A protein surface that mixes hydrocarbon side chains, charges and exposed backbone sets a binder a problem of compensation. Covering nonpolar atoms is generally favorable, but every polar group stripped of its water needs a new partner. The site considered here, on a bacterial GCN5 N-acetyltransferase, spreads such a mixture over strands, helices and loops.

The target sequence is: MLAAFDAEERPVGTVQLITSQPENQPHRADVAKLLVHQNVRRQGIAQALMSELERIARRERKTVLVLDTATGSGAEQFYARSGWEKVGEIPRYALMPDGEMTATSLFYKFLP

The starting minibinder, 91 residues long, is: NHNIREKKLSVDNLDLSSMSKEELKELLLFLAEQAEPGYPSGKIYGYKDLESLLSPETLKEYRKVVNDKNVTKKTLKKAIKKQLKKIKKQQ

Predicted structure:
């Protein structure tokens, strides 16, 4: 788990790298739970978190990263601009915290 | 601007002994959200209030800990370590 902190030591962003995968997928990791506080968006925090996460992923010998995000979220544009490839969308894939269903967009990225 | 600390990109390196009760409560909230399984984090790319991201069950558990008038740093540190263990188990 990675976290970014502001000048007051408050956590303002996070991301997780999930490296535990099936035996036939030792080269794959999932990226999950990318969050950045609204007040500090567009200040490069998400990009810094993802860059550090990719460095860790390469250290762990992961060459394929996969993530899913709610369709229509601002994160989709961020991932596309960050070199991730969109695979597609699955309707009614996940529940939101309020219990409503959401479509989910799947992305992947190769690490050299 | 914000100050991203290079050495603060991992919570495993945090010194809990130097944190105030309020800092520990804020960290616990953050970790409770991260330990909660089952929904895409990307929809929550920009958040305003972390409590709004918790399921009702997790929010109730968090508030029971932090709103206890007798809460101590020891209690908060124990809760934090529990959440970190849950996050590591998911990875």
């Amino acid at each position: 788990m990675l976290a970014a902190f502001d000048a007051e030591e408050r956590p303002v962003g996070t991301v997780q790298l999930i490296t535990s995968q099936p035996e036939n997928q030792p080269h794959r990791a999932d990226v999950a739970k990318l969050l950045v506080h609204q007040n500090v968006r567009r200040q490069g925090i998400a990009q810094a978190l993802m860059s550090e996460l990719e460095r860790i992923a390469r250290r762990e010998r992961k060459t394929v990263l996969v993530l899913d995000t709610a369709t229509g979220s601002g994160a989709e544009q961020f991932y596309a601009r960050s070199g991730w490839e969109k695979v597609g969308e699955i309707p009614r894939y996940a529940l939101m915290p309020d219990g409503e269903m959401t479509a989910t967009s799947l992305f992947y990225k190769f690490l050299p | 601007n914000h100050n991203i600390r290079e050495k603060k990109l991992s919570v495993d390196n945090l010194d809990l002994s130097s944190m105030s009760k309020e800092e520990l409560k804020e960290l616990l909230l953050f970790l409770a959200e991260q330990a909660e399984p089952g929904y895409p984090s990307g929809k929550i790319y920009g958040y305003k209030d972390l409590e709004s991201l918790l399921s009702p069950e997790t929010l109730k558990e968090y508030r029971k800990v932090v709103n206890d008038k007798n809460v101590t740093k020891k209690t908060l540190k124990k809760a934090i370590k529990k959440q970190l263990k849950k996050i590591k188990k998911q990875q």

All structures and outcomes described here are computed, and none has been measured in a laboratory. Each variant carries one mutation and is compared with the parent sequence, meaning the best design up to that point.

The first variant has valine in place of Glu6, a binder strand residue with no steady target contact. For this binder, the mutation is predicted to help binding greatly. Val6 nestles among the target's Leu2, Ala48, Leu49 and Glu52, where a strand meets a helix. A branched hydrocarbon probably suits both this largely nonpolar patch and the binder's strand conformation. Val6 is carried forward.

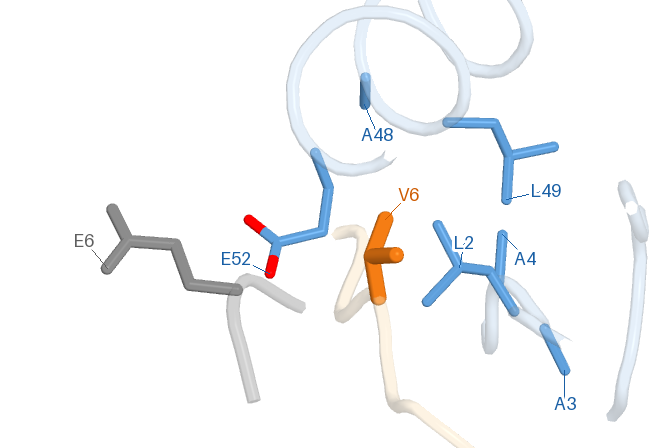
Valine in place of Glu6 near target Leu2, Ala48, Leu49 and Glu52, with the old side chain gray, the new one orange and target residues blue. In every panel, a dashed line is a polar contact in that particular model; a bond that most other predictions lack is treated as absent in the text.

Glutamine in place of Glu23 removes a charge from the binder's first helix, where the glutamate grazes target Glu8. In the calculations, the mutation appears to be neutral. Gln23 hydrogen-bonds to the backbone of target Glu8 and rests against Glu9, perhaps only repaying the cost of displacing water. The parent sequence stands.

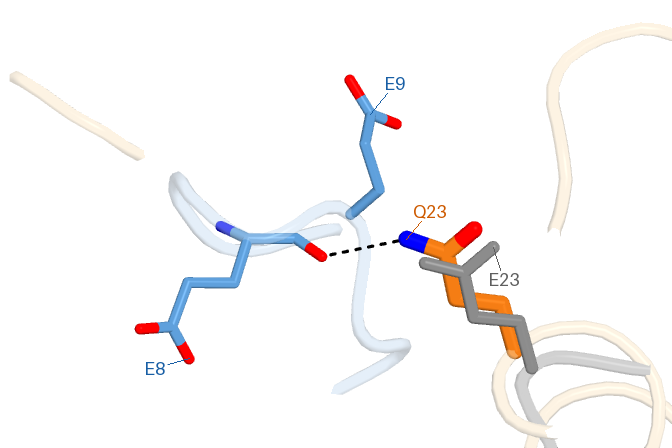
Glutamine in place of Glu23, beside target Glu8 and Glu9.

The binder is next altered by methionine in place of Ile87, a third-helix residue that lies against target Met1. Its predicted grip is thereby loosened. Met87 only brushes that residue, and a backbone hydrogen bond between binder Gln91 and target Ser20 disappears. The flexible methionine may hold this end of the helix less firmly than isoleucine does.

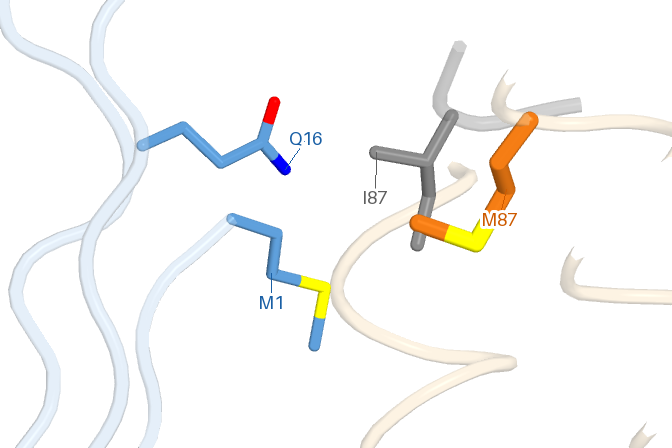
Methionine in place of Ile87, with target Met1 and Gln16.

Asparagine in place of Leu9 changes a binder strand residue that forms a backbone hydrogen bond with target Met1 and covers Ala3 and Phe5. This variant is expected to bind far less strongly. Asn9 keeps none of these interactions and scarcely reaches target Met1. A polar amide is presumably a poor cover for this nonpolar surface.

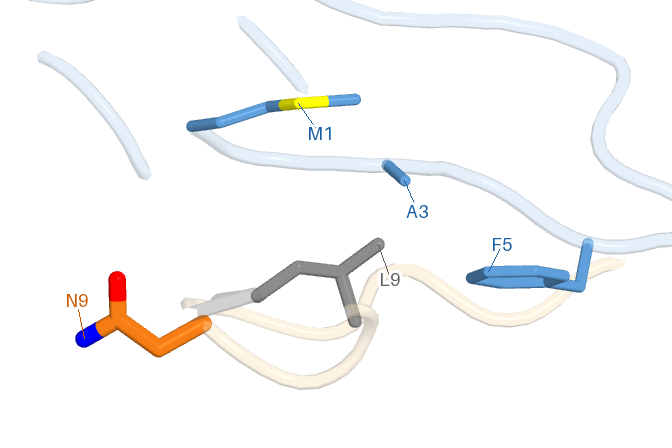
Asparagine in place of Leu9, with target Met1, Ala3 and Phe5.

Leucine in place of Arg5 alters the same strand, where the arginine pairs its backbone with target Phe5 and forms a salt bridge to Glu9. Swapped into the parent sequence, leucine does not appreciably alter predicted binding. The backbone bond survives while the salt bridge goes, suggesting that this charge pair contributes little.

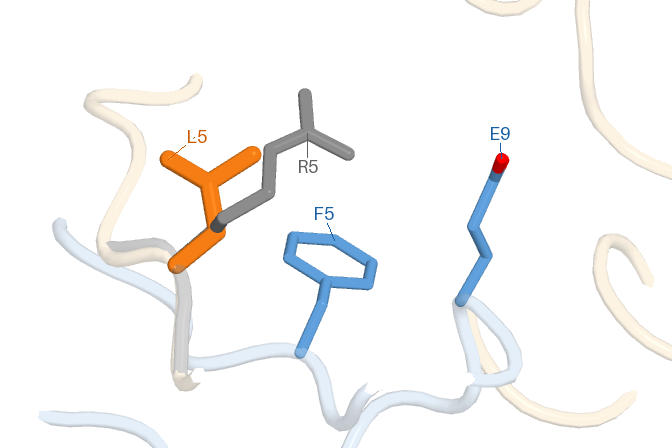
Leucine in place of Arg5, with target Phe5 and Glu9.

Phenylalanine in place of Pro40 enlarges a binder loop residue that leans on target Leu95 and Met96. In the modelled complex, this is an affinity-neutral change. Phe40 meets the same partners, so the larger ring seems to find nothing further to bury.

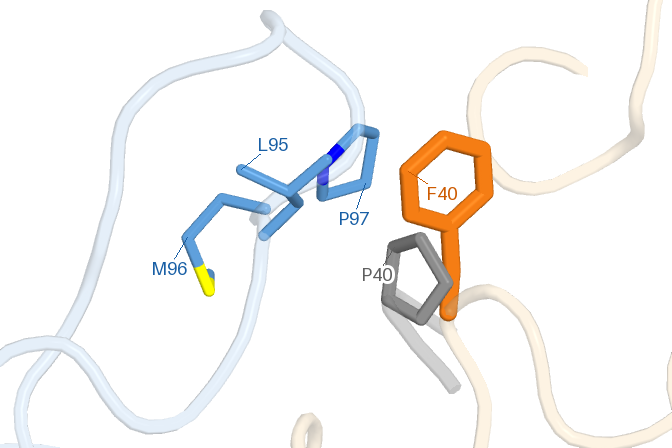
Phenylalanine in place of Pro40, with target Leu95, Met96 and Pro97.

Alanine in place of Leu84 shortens a side chain in the binder's third helix that only skims target Met1. For this binder, the mutation hinders computed binding. Ala84 has no steady target contact. So marginal a loss hardly explains the result, and the leucine may also support the binder's own packing.

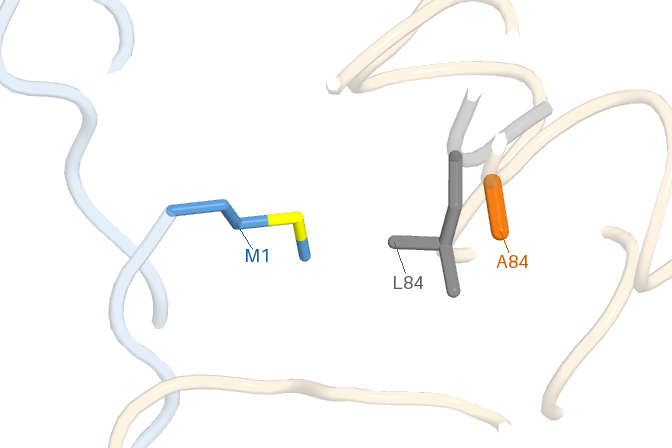
Alanine in place of Leu84, near target Met1.

Valine in place of Glu26 changes a first-helix residue in glancing contact with target Arg10 and Pro11. By prediction, the mutation appears to boost binding. Val26 settles on target Pro11, while binder Met19 gains contact with that proline and with Phe5. A compact hydrocarbon plausibly matches the proline ring better than a carboxylate does. Val26 joins Val6 in the parent sequence.

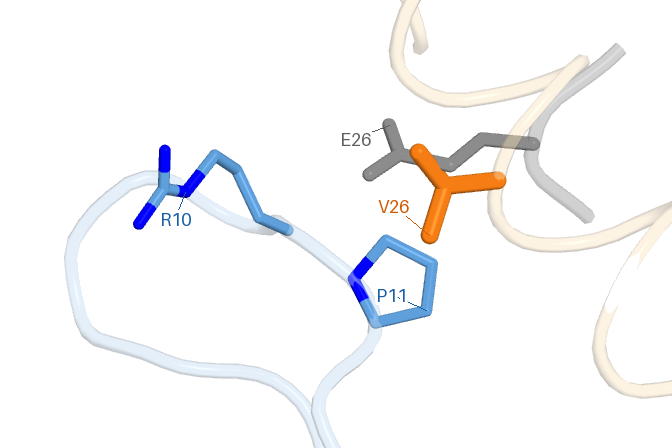
Valine in place of Glu26, with target Arg10 and Pro11.

The binder is then altered by isoleucine in place of Leu84, which in the new parent sequence rests on target Met1. Its modelled grip stays about as it was. Ile84 makes no steady target contact, which suggests that nonpolar bulk matters more here than touching the target. Leucine is retained.

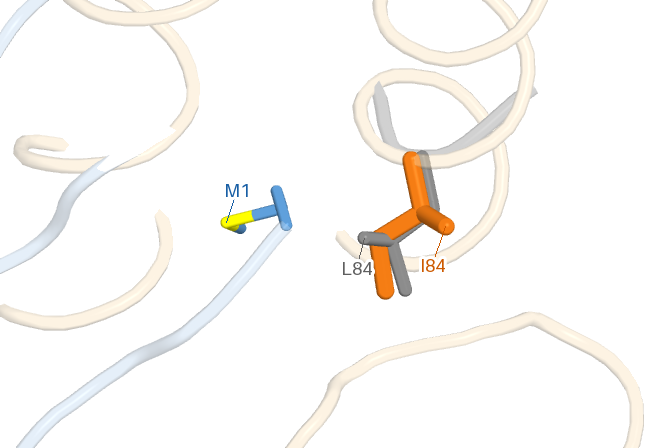
Isoleucine in place of Leu84, near target Met1.

Valine in place of Leu9 trims the strand residue that now lies against target Met1 and Ala3 and bonds to the Met1 backbone. The variant is predicted to bind less strongly. Val9 preserves the hydrogen bond but loses the side-chain packing. Nonpolar character alone seems insufficient without leucine's reach.

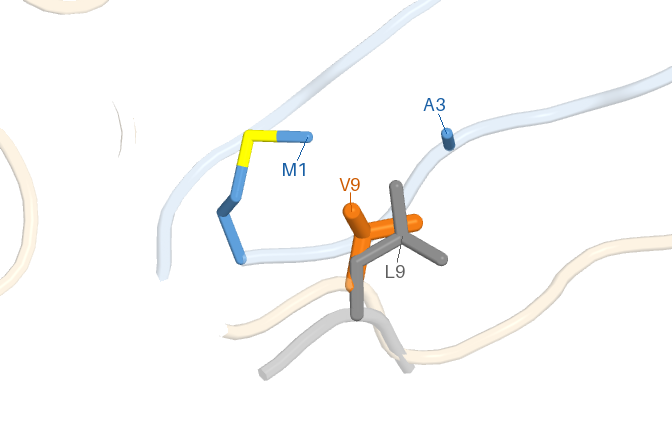
Valine in place of Leu9, with target Met1 and Ala3.

Asparagine in place of Val6 puts an amide where the binder meets target Leu2, Ala4, Ala48, Leu49 and Glu52. Introduced into the parent sequence, it severely impairs predicted binding. Asn6 makes a hydrogen bond to the backbone of target Ala48 but gives up the packing. As with the original glutamate, a polar group seems unable to stand in for buried hydrocarbon.

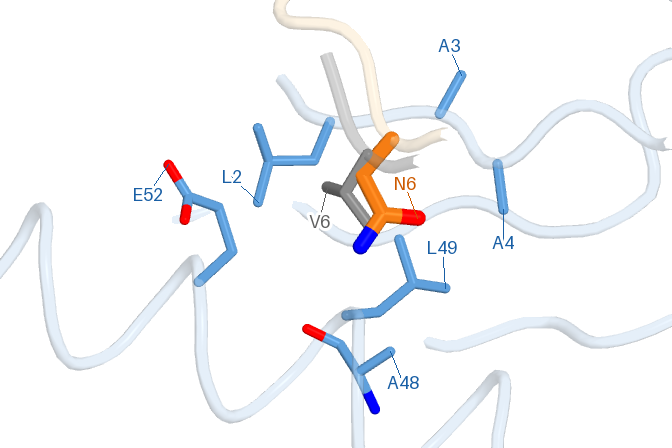
Asparagine in place of Val6, with target Leu2, Ala4, Ala48, Leu49 and Glu52.

Tyrosine in place of Val26 brings an aromatic ring to the binder's contact with target Pro11. In the computed complex, this is an affinity-reducing change. Tyr26 still touches the proline, but binder Met19 loses its hold on target Phe5 and Pro11. The ring may be too bulky for its neighbors to fit closely.

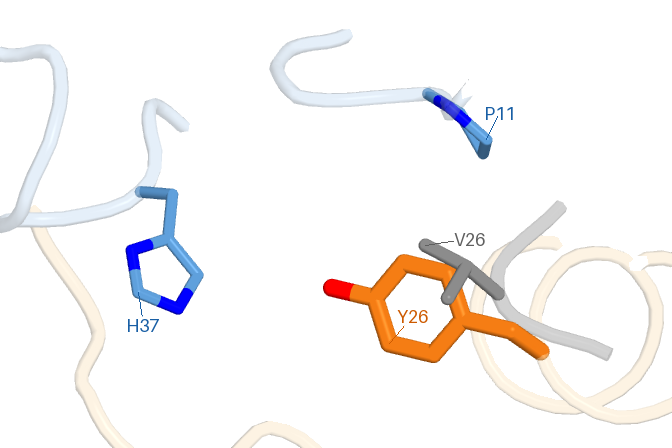
Tyrosine in place of Val26, with target Pro11 and His37.

Threonine in place of Tyr45 shrinks a binder loop residue that touches target Leu34, Val36, Arg41, Ala46 and Ala75. For this binder, the mutation is predicted to be binding-neutral. Thr45 merely grazes target His37, yet hydrogen bonds appear from binder Gly42 and Tyr47 to the backbones of target Leu34 and Pro11, respectively. The loop may compensate by rearranging. Tyr45 stays.

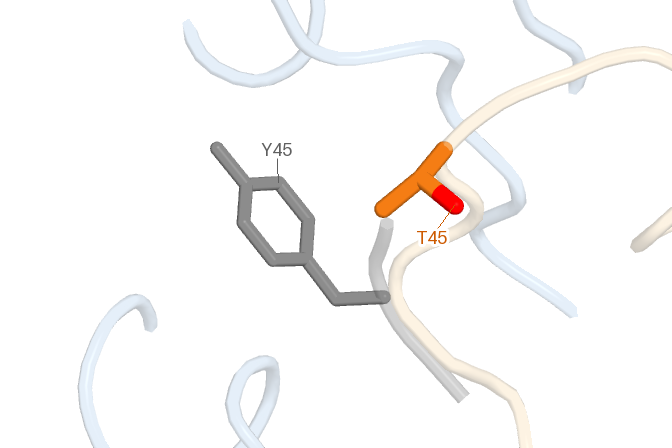
Threonine in place of Tyr45, with the old binder laid onto the new pose and no target residue close enough to be drawn.

Serine in place of Lys8 removes a long, charged side chain that extends from the binder's strand to target Leu2. In the calculations, the mutation appears neutral. Ser8 makes only faint contact with target Met1 and Leu2, so the lysine's packing is probably dispensable.

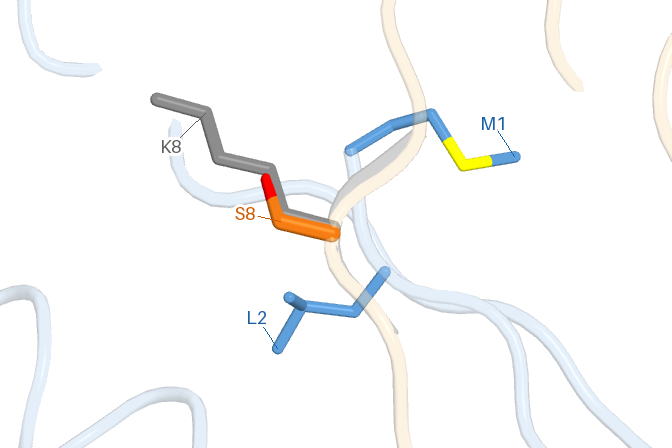
Serine in place of Lys8, with target Met1 and Leu2.

The binder is altered by glutamine in place of Leu84, the third-helix neighbor of target Met1. Its predicted grip is thereby greatly loosened. Gln84 has no steady target contact, but neither does the tolerated isoleucine, so that loss cannot explain the difference. A polar amide may disturb the nonpolar packing that positions the binder's helices.

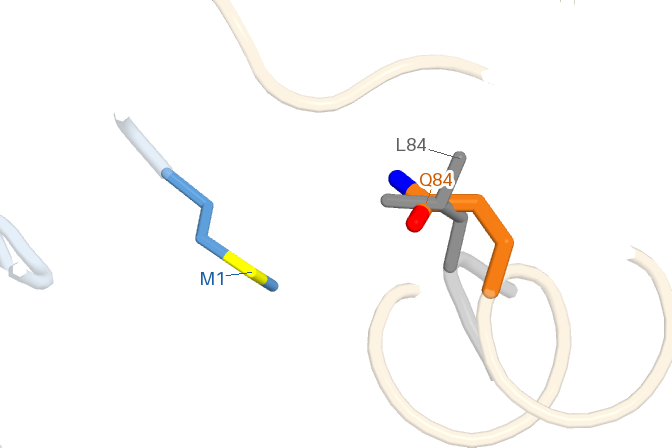
Glutamine in place of Leu84, near target Met1.

Tryptophan in place of Tyr39 enlarges a binder loop residue lying against target Leu95. This variant is expected to bind about as strongly as the parent sequence. Trp39 leaves that leucine and only brushes target Lys33, implying that little depends on the original contact.

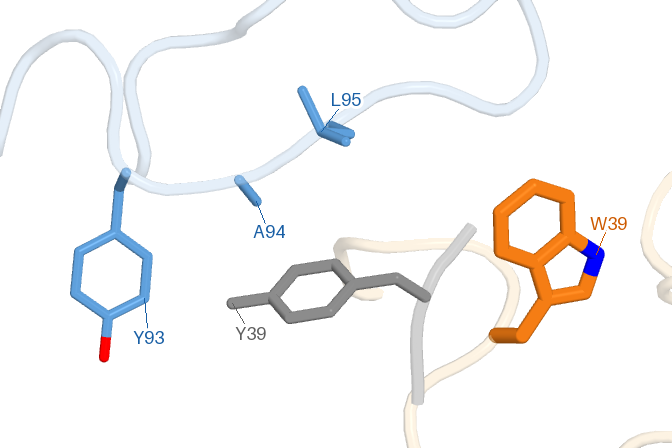
Tryptophan in place of Tyr39, with target Tyr93, Ala94 and Leu95.

Asparagine in place of Glu23 shortens and neutralizes a first-helix residue that now rests against target Arg10. Swapped into the parent sequence, it boosts predicted binding. Asn23 hydrogen-bonds to the backbone of target Glu8 and Glu9 and fits against Arg10 and Pro11, although binder Arg5 loses its salt bridge. Since glutamine gives no gain, the shorter amide's geometry probably matters more than removal of the charge, though glutamine is tested in a parent sequence lacking Val26. Asn23 is kept.

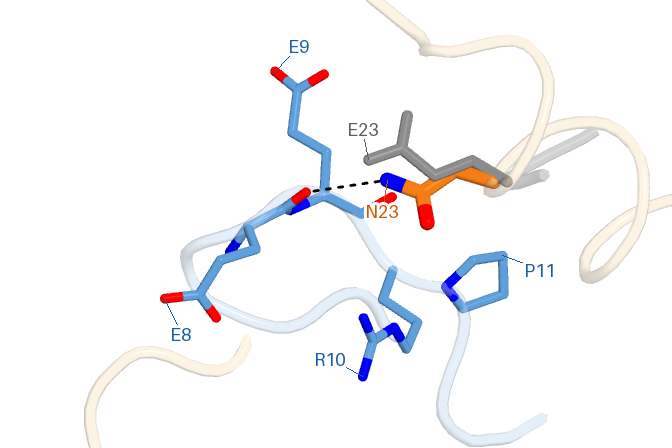
Asparagine in place of Glu23, with target Glu8, Glu9, Arg10 and Pro11.

The best design overall combines Val6, Asn23 and Val26. Its interface is modelled with confidence, and its predicted binding is far better than that of the starting minibinder.

Its sequence is: NHNIRVKKLSVDNLDLSSMSKENLKVLLLFLAEQAEPGYPSGKIYGYKDLESLLSPETLKEYRKVVNDKNVTKKTLKKAIKKQLKKIKKQQ

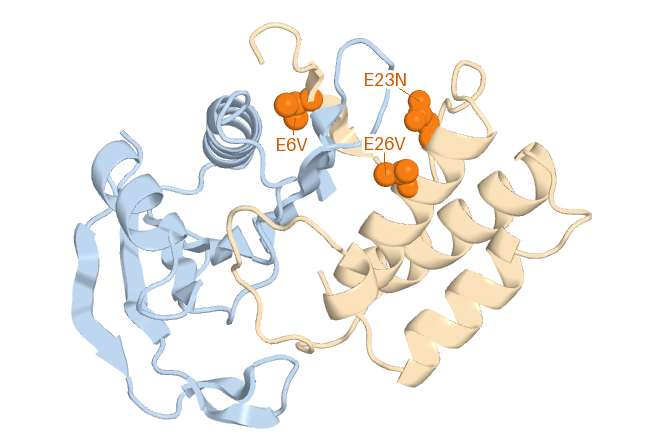
The whole final complex, with the target pale blue, the binder pale orange and the side chains that differ from the start as orange spheres.

Against this target, the predictions favor a binder strand that pairs with the backbone of target Met1, Ala3 and Phe5 and carries well-fitted nonpolar side chains. Valine at binder position 6 fills the patch around target Leu2 and Leu49, and leucine at position 9 has the reach to cover target Met1 and Ala3. In the binder's first helix, they favor a compact hydrocarbon at position 26, against target Pro11, and a short amide at position 23, bonded to the adjoining loop backbone. Near target Met1, they favor leucine or isoleucine at binder position 84 and isoleucine over methionine at 87. Binder Phe30, Glu33, Gln34 and Tyr47 also form part of the modelled interface, but no variant tests them.

The predictions weigh most heavily against polar side chains at binder positions 6, 9 and 84, and also against undersized ones at 9 and 84 or a bulky ring at 26. They are largely indifferent to the mutations tried at positions 5, 8, 39, 40 and 45, where a larger ring adds nothing and even a salt bridge or a broad aromatic contact can be lost at little computed cost.